Student: The target is aldolase from Zymomonas: MDIHSSGHRSPHAADSSLSSAASPKTEDLFSREQATLLRFLARRNRLLATWAAEMMHLTPEEADPYTKGFVGAGFEEMDEESIISRLLGDILSANVDVEESQIRAMLDRKSIEAKRQLLGAV

The starting design is a 68-residue minibinder: MSERARLEAIVRRIGRLFGRAVKAAVRRNGGSSDADLIAAYNELAPKLTDAEVTSLRNQINVLIELFD

Where do they meet?

Tutor: On a mostly helical surface. The binder's first helix lies against target Phe30, Glu33, Gln34, Glu76 and Met78. Its third helix covers the target's nonpolar Leu38, Val71 and Phe75, bordered by Arg39, Arg43 and Arg46. All structures and shifts in binding here are computed, and none has been checked by measurement.

Student: What comes of phenylalanine 18 to valine with leucine 66 to alanine?

Tutor: The variant is predicted to bind much more tightly and becomes the parent sequence, on which new replacements are made. In helix 3, Ala66 gives up leucine's packing against target Ala42, Arg43, Arg46 and Val71 but keeps the backbone hydrogen bond to Arg46. In helix 1, Val18 grazes target Phe75, where phenylalanine has no lasting contact. Smaller side chains may let the helices settle better, though neither replacement can be credited alone.

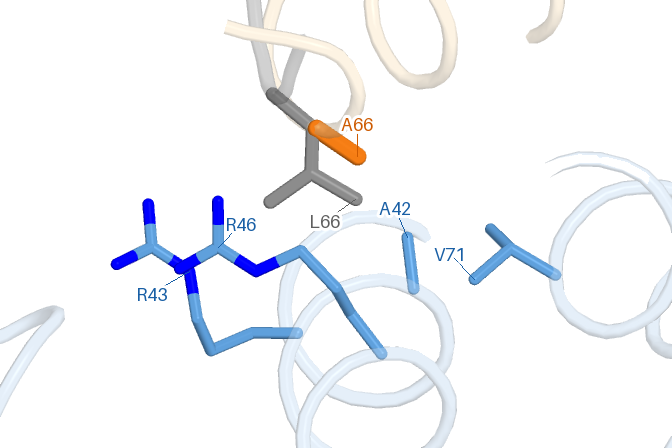
Leucine 66 to alanine, with the old side chain gray, the new one orange, and target Ala42, Arg43, Arg46 and Val71 blue. The close-ups each come from a single predicted structure, whose polar contacts are dashed; the text counts only contacts that most of the models share.

Student: And arginine 6 to aspartate with arginine 16 to asparagine?

Tutor: This pair is predicted to bind much more weakly, so the parent sequence stays. In helix 1, position 6 loses its salt bridge to target Glu27, Asn16 still rests against target Glu76, and the binder shifts. Removing positive charge beside these acidic residues is a plausible cause.

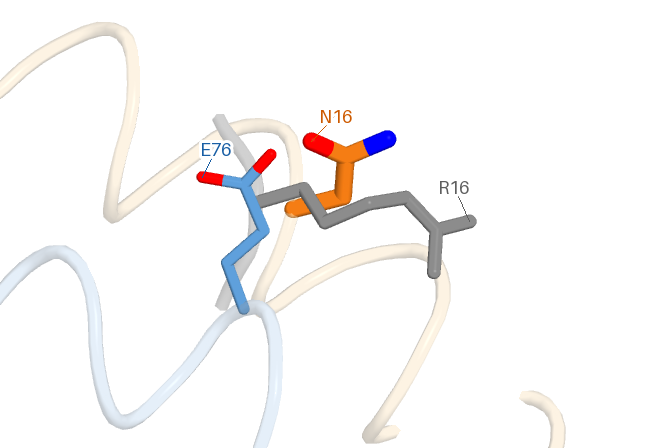
Arginine 16 to asparagine, beside target Glu76.

Student: What about glycine 30 to phenylalanine?

Tutor: Predicted binding is far weaker, and glycine stays. This binder loop residue brushes target Pro65; with phenylalanine, the binder cannot be placed reliably. The turn may need glycine's small size or backbone freedom.

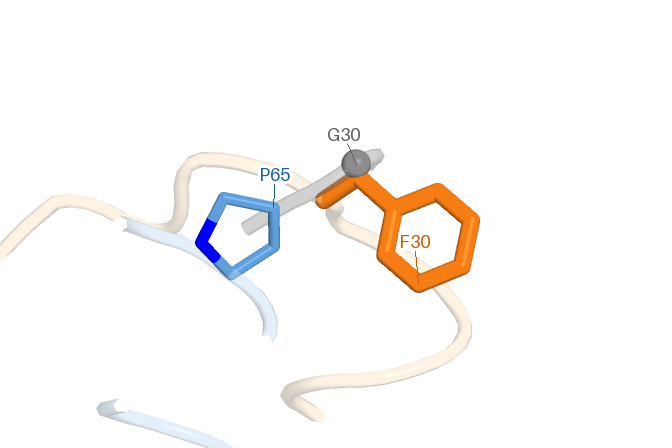
Glycine 30 to phenylalanine, near target Pro65.

Student: Suppose the step is leucine 7 to lysine with glutamate 65 to tryptophan.

Tutor: Then the design is predicted to bind more tightly, and both replacements enter the parent sequence. In helix 1, Lys7 keeps leucine's contact with target Phe30 and brings positive charge near target Glu27. In helix 3, Trp65 trades a salt bridge to target Arg39 for packing against target Arg39, Arg43 and Leu118. Binder Asn58 also gains contact with target Ala35 and loses its hydrogen bond to target Ser31. Either replacement could account for the gain.

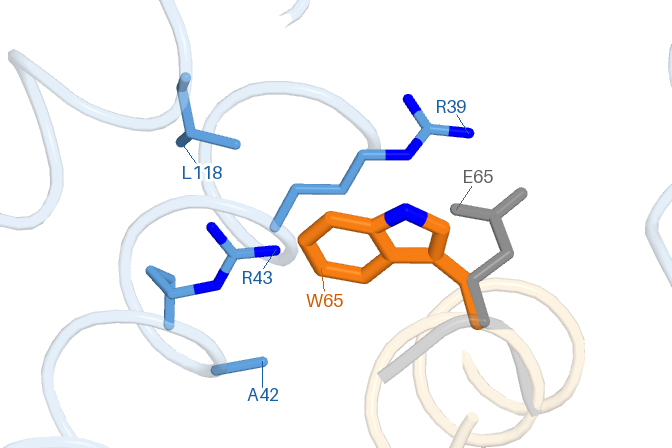
Glutamate 65 to tryptophan, among target Arg39, Ala42, Arg43 and Leu118.

Student: How does glycine 31 to threonine fare?

Tutor: It is predicted to bind more tightly and is carried forward. Glycine in this binder loop only skims target Pro65, whereas threonine hydrogen-bonds to target Asp64 and Lys68. A hydroxyl can both donate and accept, which probably suits that oppositely charged pair. Binder Lys23 also no longer sits near the like charge of target Arg86.

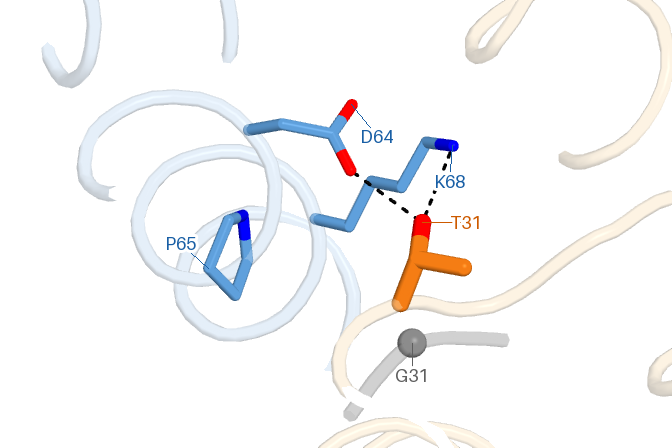
Glycine 31 to threonine, with target Asp64, Pro65 and Lys68.

Student: What of isoleucine 60 to valine with asparagine 61 to lysine?

Tutor: Predicted binding is about the same, so neither is kept. Both helix 3 positions go from no stable contact to touching Leu18 in a target loop, and the binder shifts. Added contact need not bring added affinity.

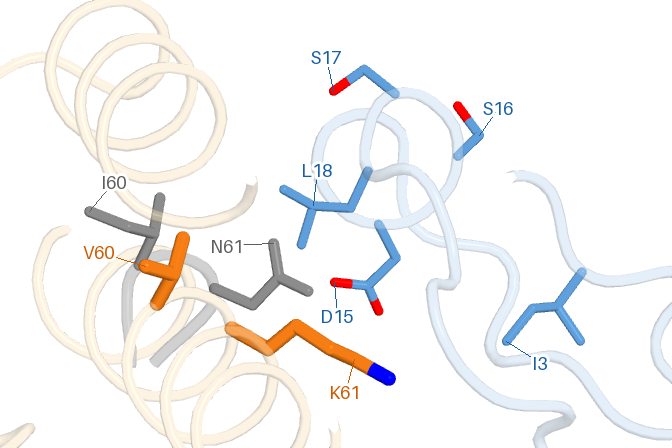
Isoleucine 60 to valine and asparagine 61 to lysine, with target Asp15, Ser16, Ser17 and Leu18.

Student: And arginine 57 to leucine with phenylalanine 67 to lysine?

Tutor: That variant is predicted to bind much more weakly and is set aside. In the parent's helix 3, Arg57 lies against target Leu18 and Ser19, and Phe67 against target Lys68 and Val71. The variant has no dependable placement. Lysine likely suits the ring's nonpolar, positively bordered site poorly, but losing Arg57 may matter too.

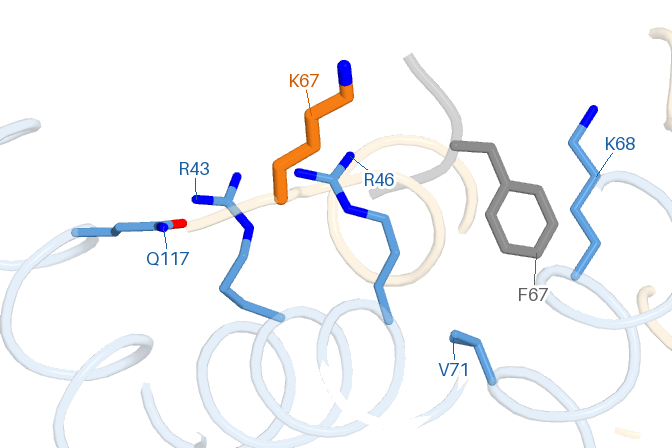
Phenylalanine 67 to lysine, with target Arg43, Arg46, Lys68 and Val71.

Student: What does leucine 48 to tryptophan do?

Tutor: It greatly weakens predicted binding, so leucine stays. This binder loop residue has no regular target partner, and the variant's position on the target is uncertain, so contacts offer no explanation. The bulky ring might disturb the binder's own fold.

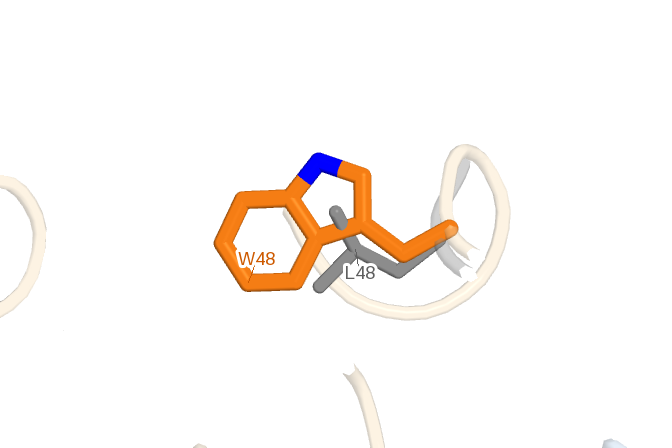
Leucine 48 to tryptophan, with no target residue close enough to draw.

Student: And aspartate 50 to threonine?

Tutor: The design is predicted to bind about as tightly, and the parent sequence stands. Neither side chain at this helix 3 position holds the target. Elsewhere, binder Arg20 gains a salt bridge to target Glu76 and binder Ile60 meets target Leu18, without evident benefit.

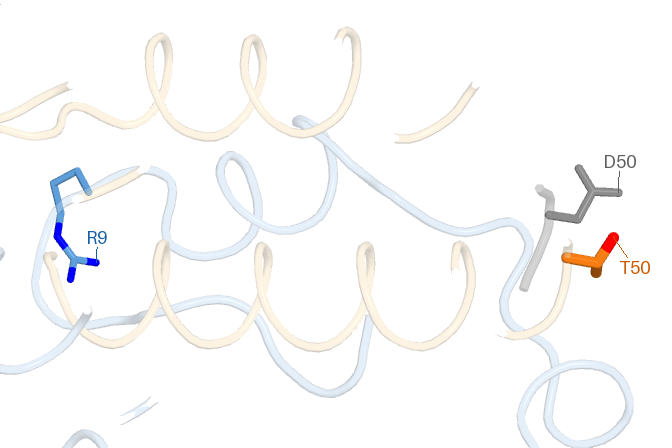
Aspartate 50 to threonine, with target Arg9.

Student: How about valine 26 to isoleucine with glutamine 59 to histidine?

Tutor: Predicted affinity hardly changes, and neither is adopted. In helix 1, Ile26 adds target Lys68 to valine's contact with Pro65. In helix 3, His59 lies against target Leu38 and Phe75, as glutamine does. The binder shifts, gaining hydrogen bonds to target Ser31 and Gln34 but losing some packing on target Phe30 and Gly72; these changes may cancel.

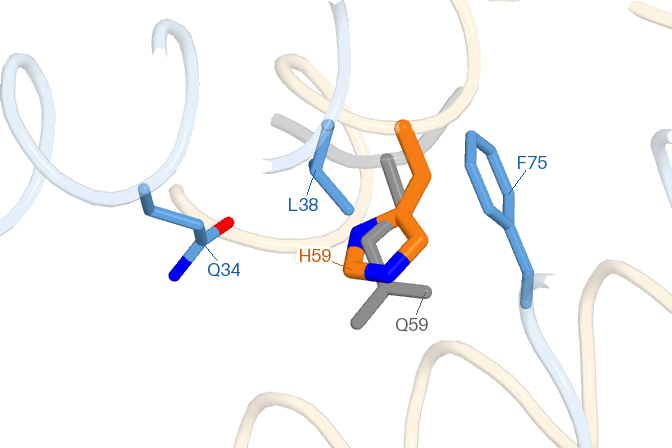
Glutamine 59 to histidine, with target Gln34, Leu38 and Phe75.

Student: What follows from glycine 19 to arginine with aspartate 34 to leucine?

Tutor: The binder is predicted to bind far more weakly, and both are dropped. Gly19 in helix 1 lightly touches target Gly72 and Glu76, while Asp34 in helix 2 has no consistent contact. No reliable complex emerges for the variant. Arginine may not fit where the helices approach so closely, though this step does not isolate it.

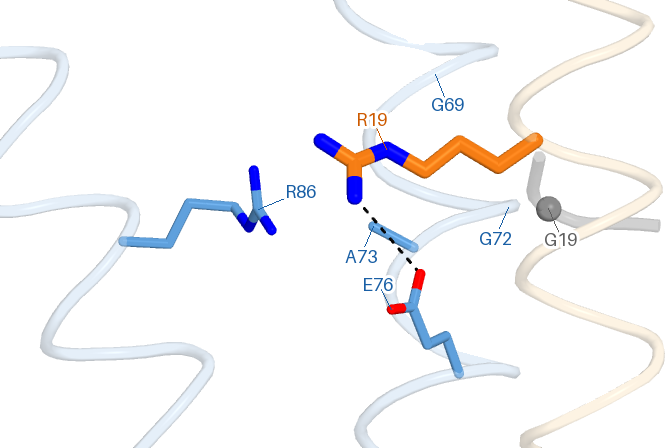
Glycine 19 to arginine, with target Gly69, Gly72, Ala73 and Glu76.

Student: And aspartate 50 to serine with tryptophan 65 to aspartate?

Tutor: Binding is predicted to be similar, so the parent sequence remains. Binder position 50 still has no steady partner, and Asp65 loses tryptophan's packing against target Arg39, Arg43 and Leu118. That packing therefore seems dispensable, a reason not to credit tryptophan alone for the earlier gain.

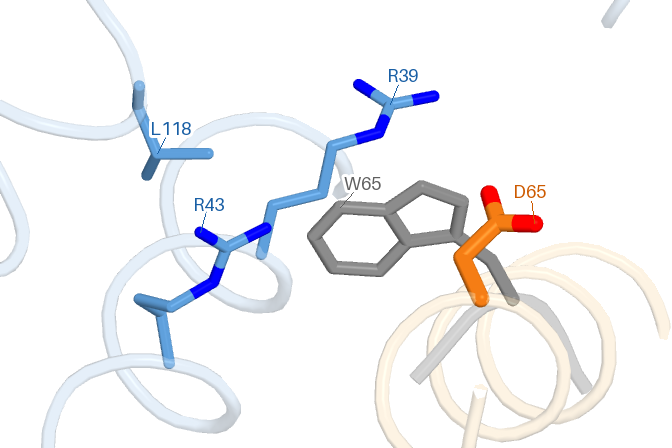
Tryptophan 65 to aspartate, with target Arg39, Arg43 and Leu118.

Student: What happens with aspartate 68 to isoleucine?

Tutor: Predicted binding stays level, and aspartate is retained. The binder's terminal residue goes from grazing target Arg46 to a backbone hydrogen bond with it as the binder shifts. Such a bond makes no direct use of isoleucine's side chain.

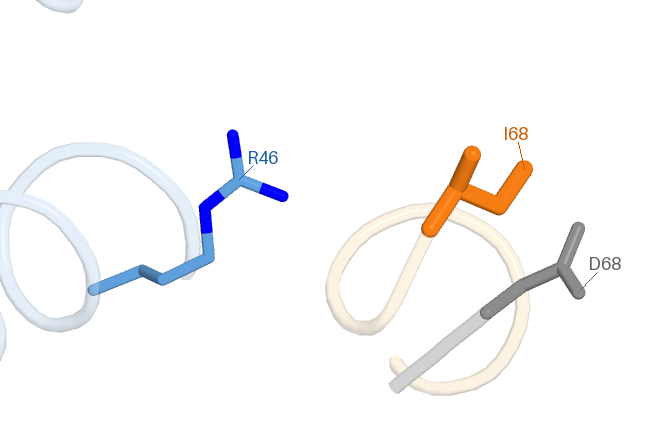
Aspartate 68 to isoleucine, beside target Arg46.

Student: And serine 32 to asparagine with isoleucine 60 to arginine?

Tutor: This version is predicted to bind much more weakly and is not kept. The parent's loop residue Ser32 makes a backbone hydrogen bond to target Lys68, while its Ile60 has no persistent contact. The variant cannot be positioned with confidence, so a disturbed loop and a disturbed helix 3 both remain possible.

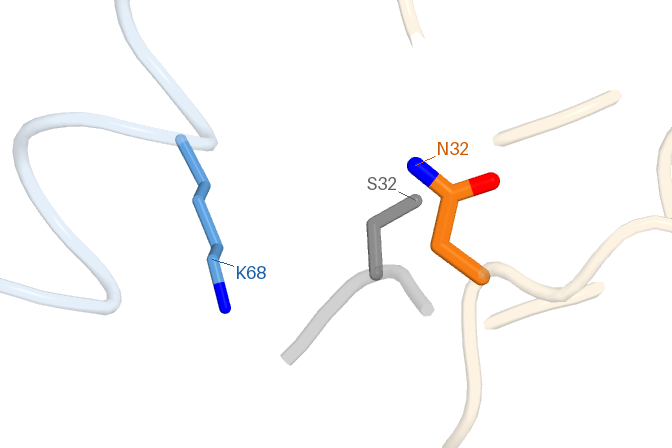
Serine 32 to asparagine, beside target Lys68.

Student: What about serine 32 to valine with glutamine 59 to histidine?

Tutor: It is predicted to bind about as well, leaving the parent sequence unchanged. Binder Val32 keeps the backbone bond to target Lys68 and adds packing there, and His59 preserves contact with target Leu38 and Phe75. Binder Val26 and Val62 lose touch with target Pro65 and Phe75, respectively. Serine's hydroxyl appears inessential.

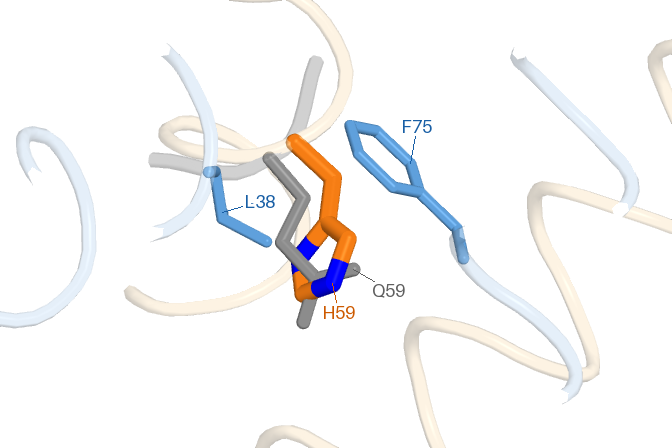
Glutamine 59 to histidine, with target Leu38 and Phe75.

Student: And serine 32 to aspartate with isoleucine 38 to valine?

Tutor: Much weaker binding is predicted, so both are discarded. Binder Asp32 touches target Lys68 but loses the backbone bond, Val38 in helix 2 newly brushes target Leu18, and the binder moves. Loop geometry may matter more than offering lysine an opposite charge, although the smaller residue 38 could also loosen the fold.

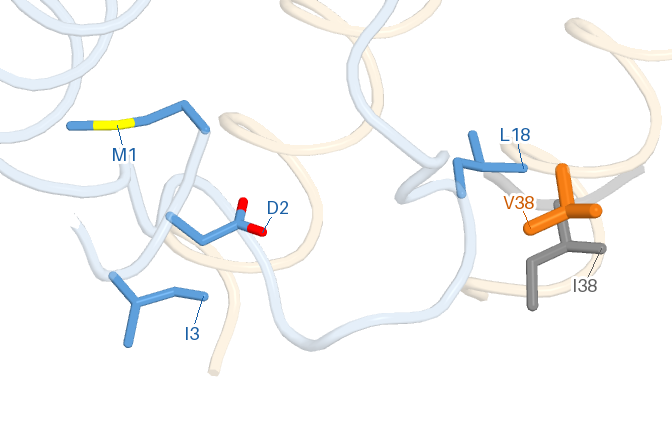
Isoleucine 38 to valine, with target Met1, Asp2, Ile3 and Leu18.

Student: How does glycine 30 to lysine with serine 32 to glutamate turn out?

Tutor: The result is predicted to bind much more weakly, and the parent sequence holds. The binder loop loses its light touch on target Asp64 and Pro65 and residue 32's backbone bond to target Lys68. As the binder shifts, its Val26 reaches that lysine, but its Arg4 and Glu8 leave target Phe30, and Arg4 loses its salt bridge to target Glu33. Altering the loop seems to unsettle distant contacts.

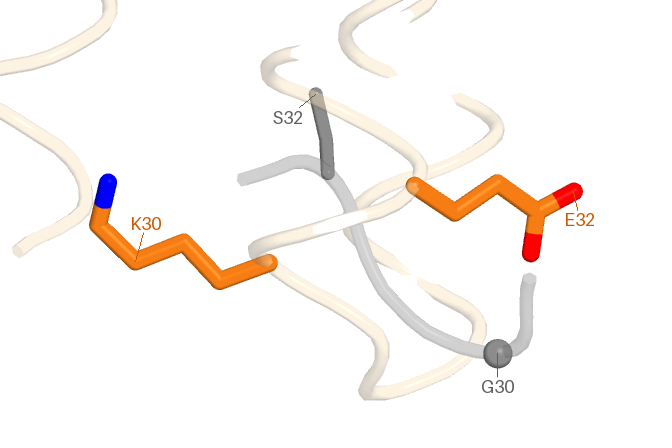
Glycine 30 to lysine and serine 32 to glutamate, with no target residue close enough to draw.

Student: Which design comes out best overall?

Tutor: The one carrying Lys7, Val18, Thr31, Trp65 and Ala66. It is predicted to bind much more tightly than the start, with a confidently modelled interface: MSERARKEAIVRRIGRLVGRAVKAAVRRNGTSSDADLIAAYNELAPKLTDAEVTSLRNQINVLIWAFD

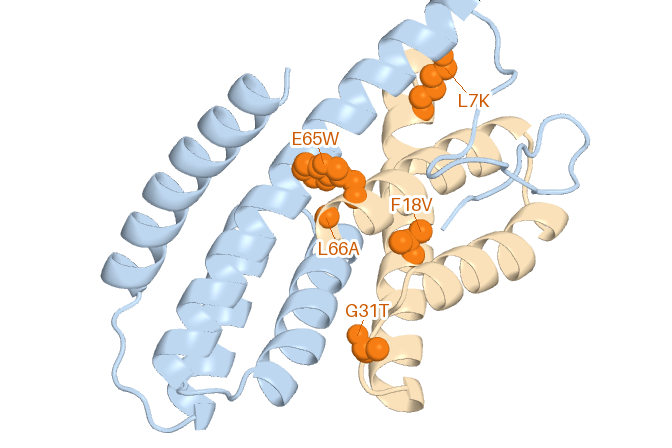
The whole complex, with the target pale blue, the binder pale orange, and side chains that differ from the start as orange spheres.

Student: So what does this target want from a binder?

Tutor: The predictions favor a first helix that packs around target Phe30 through Arg4, Lys7, Glu8 and Val11, with positive side chains near target Glu27, Glu33 and Glu76. On helix 3, they favor uncharged packing from Gln59, Val62, Leu63 and Phe67 over target Leu38, Val71 and Phe75, with binder Arg57 against the target's loop. Smaller residues at binder positions 18 and 66 are favored as a pair, while positions 50, 59, 65 and 68 tolerate the alternatives tried.

In the binder loop, they favor Thr31 hydrogen-bonding to target Asp64 and Lys68, the only gain traced to a single replacement, flanked by glycine at 30 and a residue at 32 that keeps its backbone bond, as serine and valine do. They disfavor bulky rings at binder positions 30 and 48. Less certainly, because these come in pairs, they also disfavor acidic residues at 6 and 32, arginine at 19 or 60, and lysine in place of Phe67.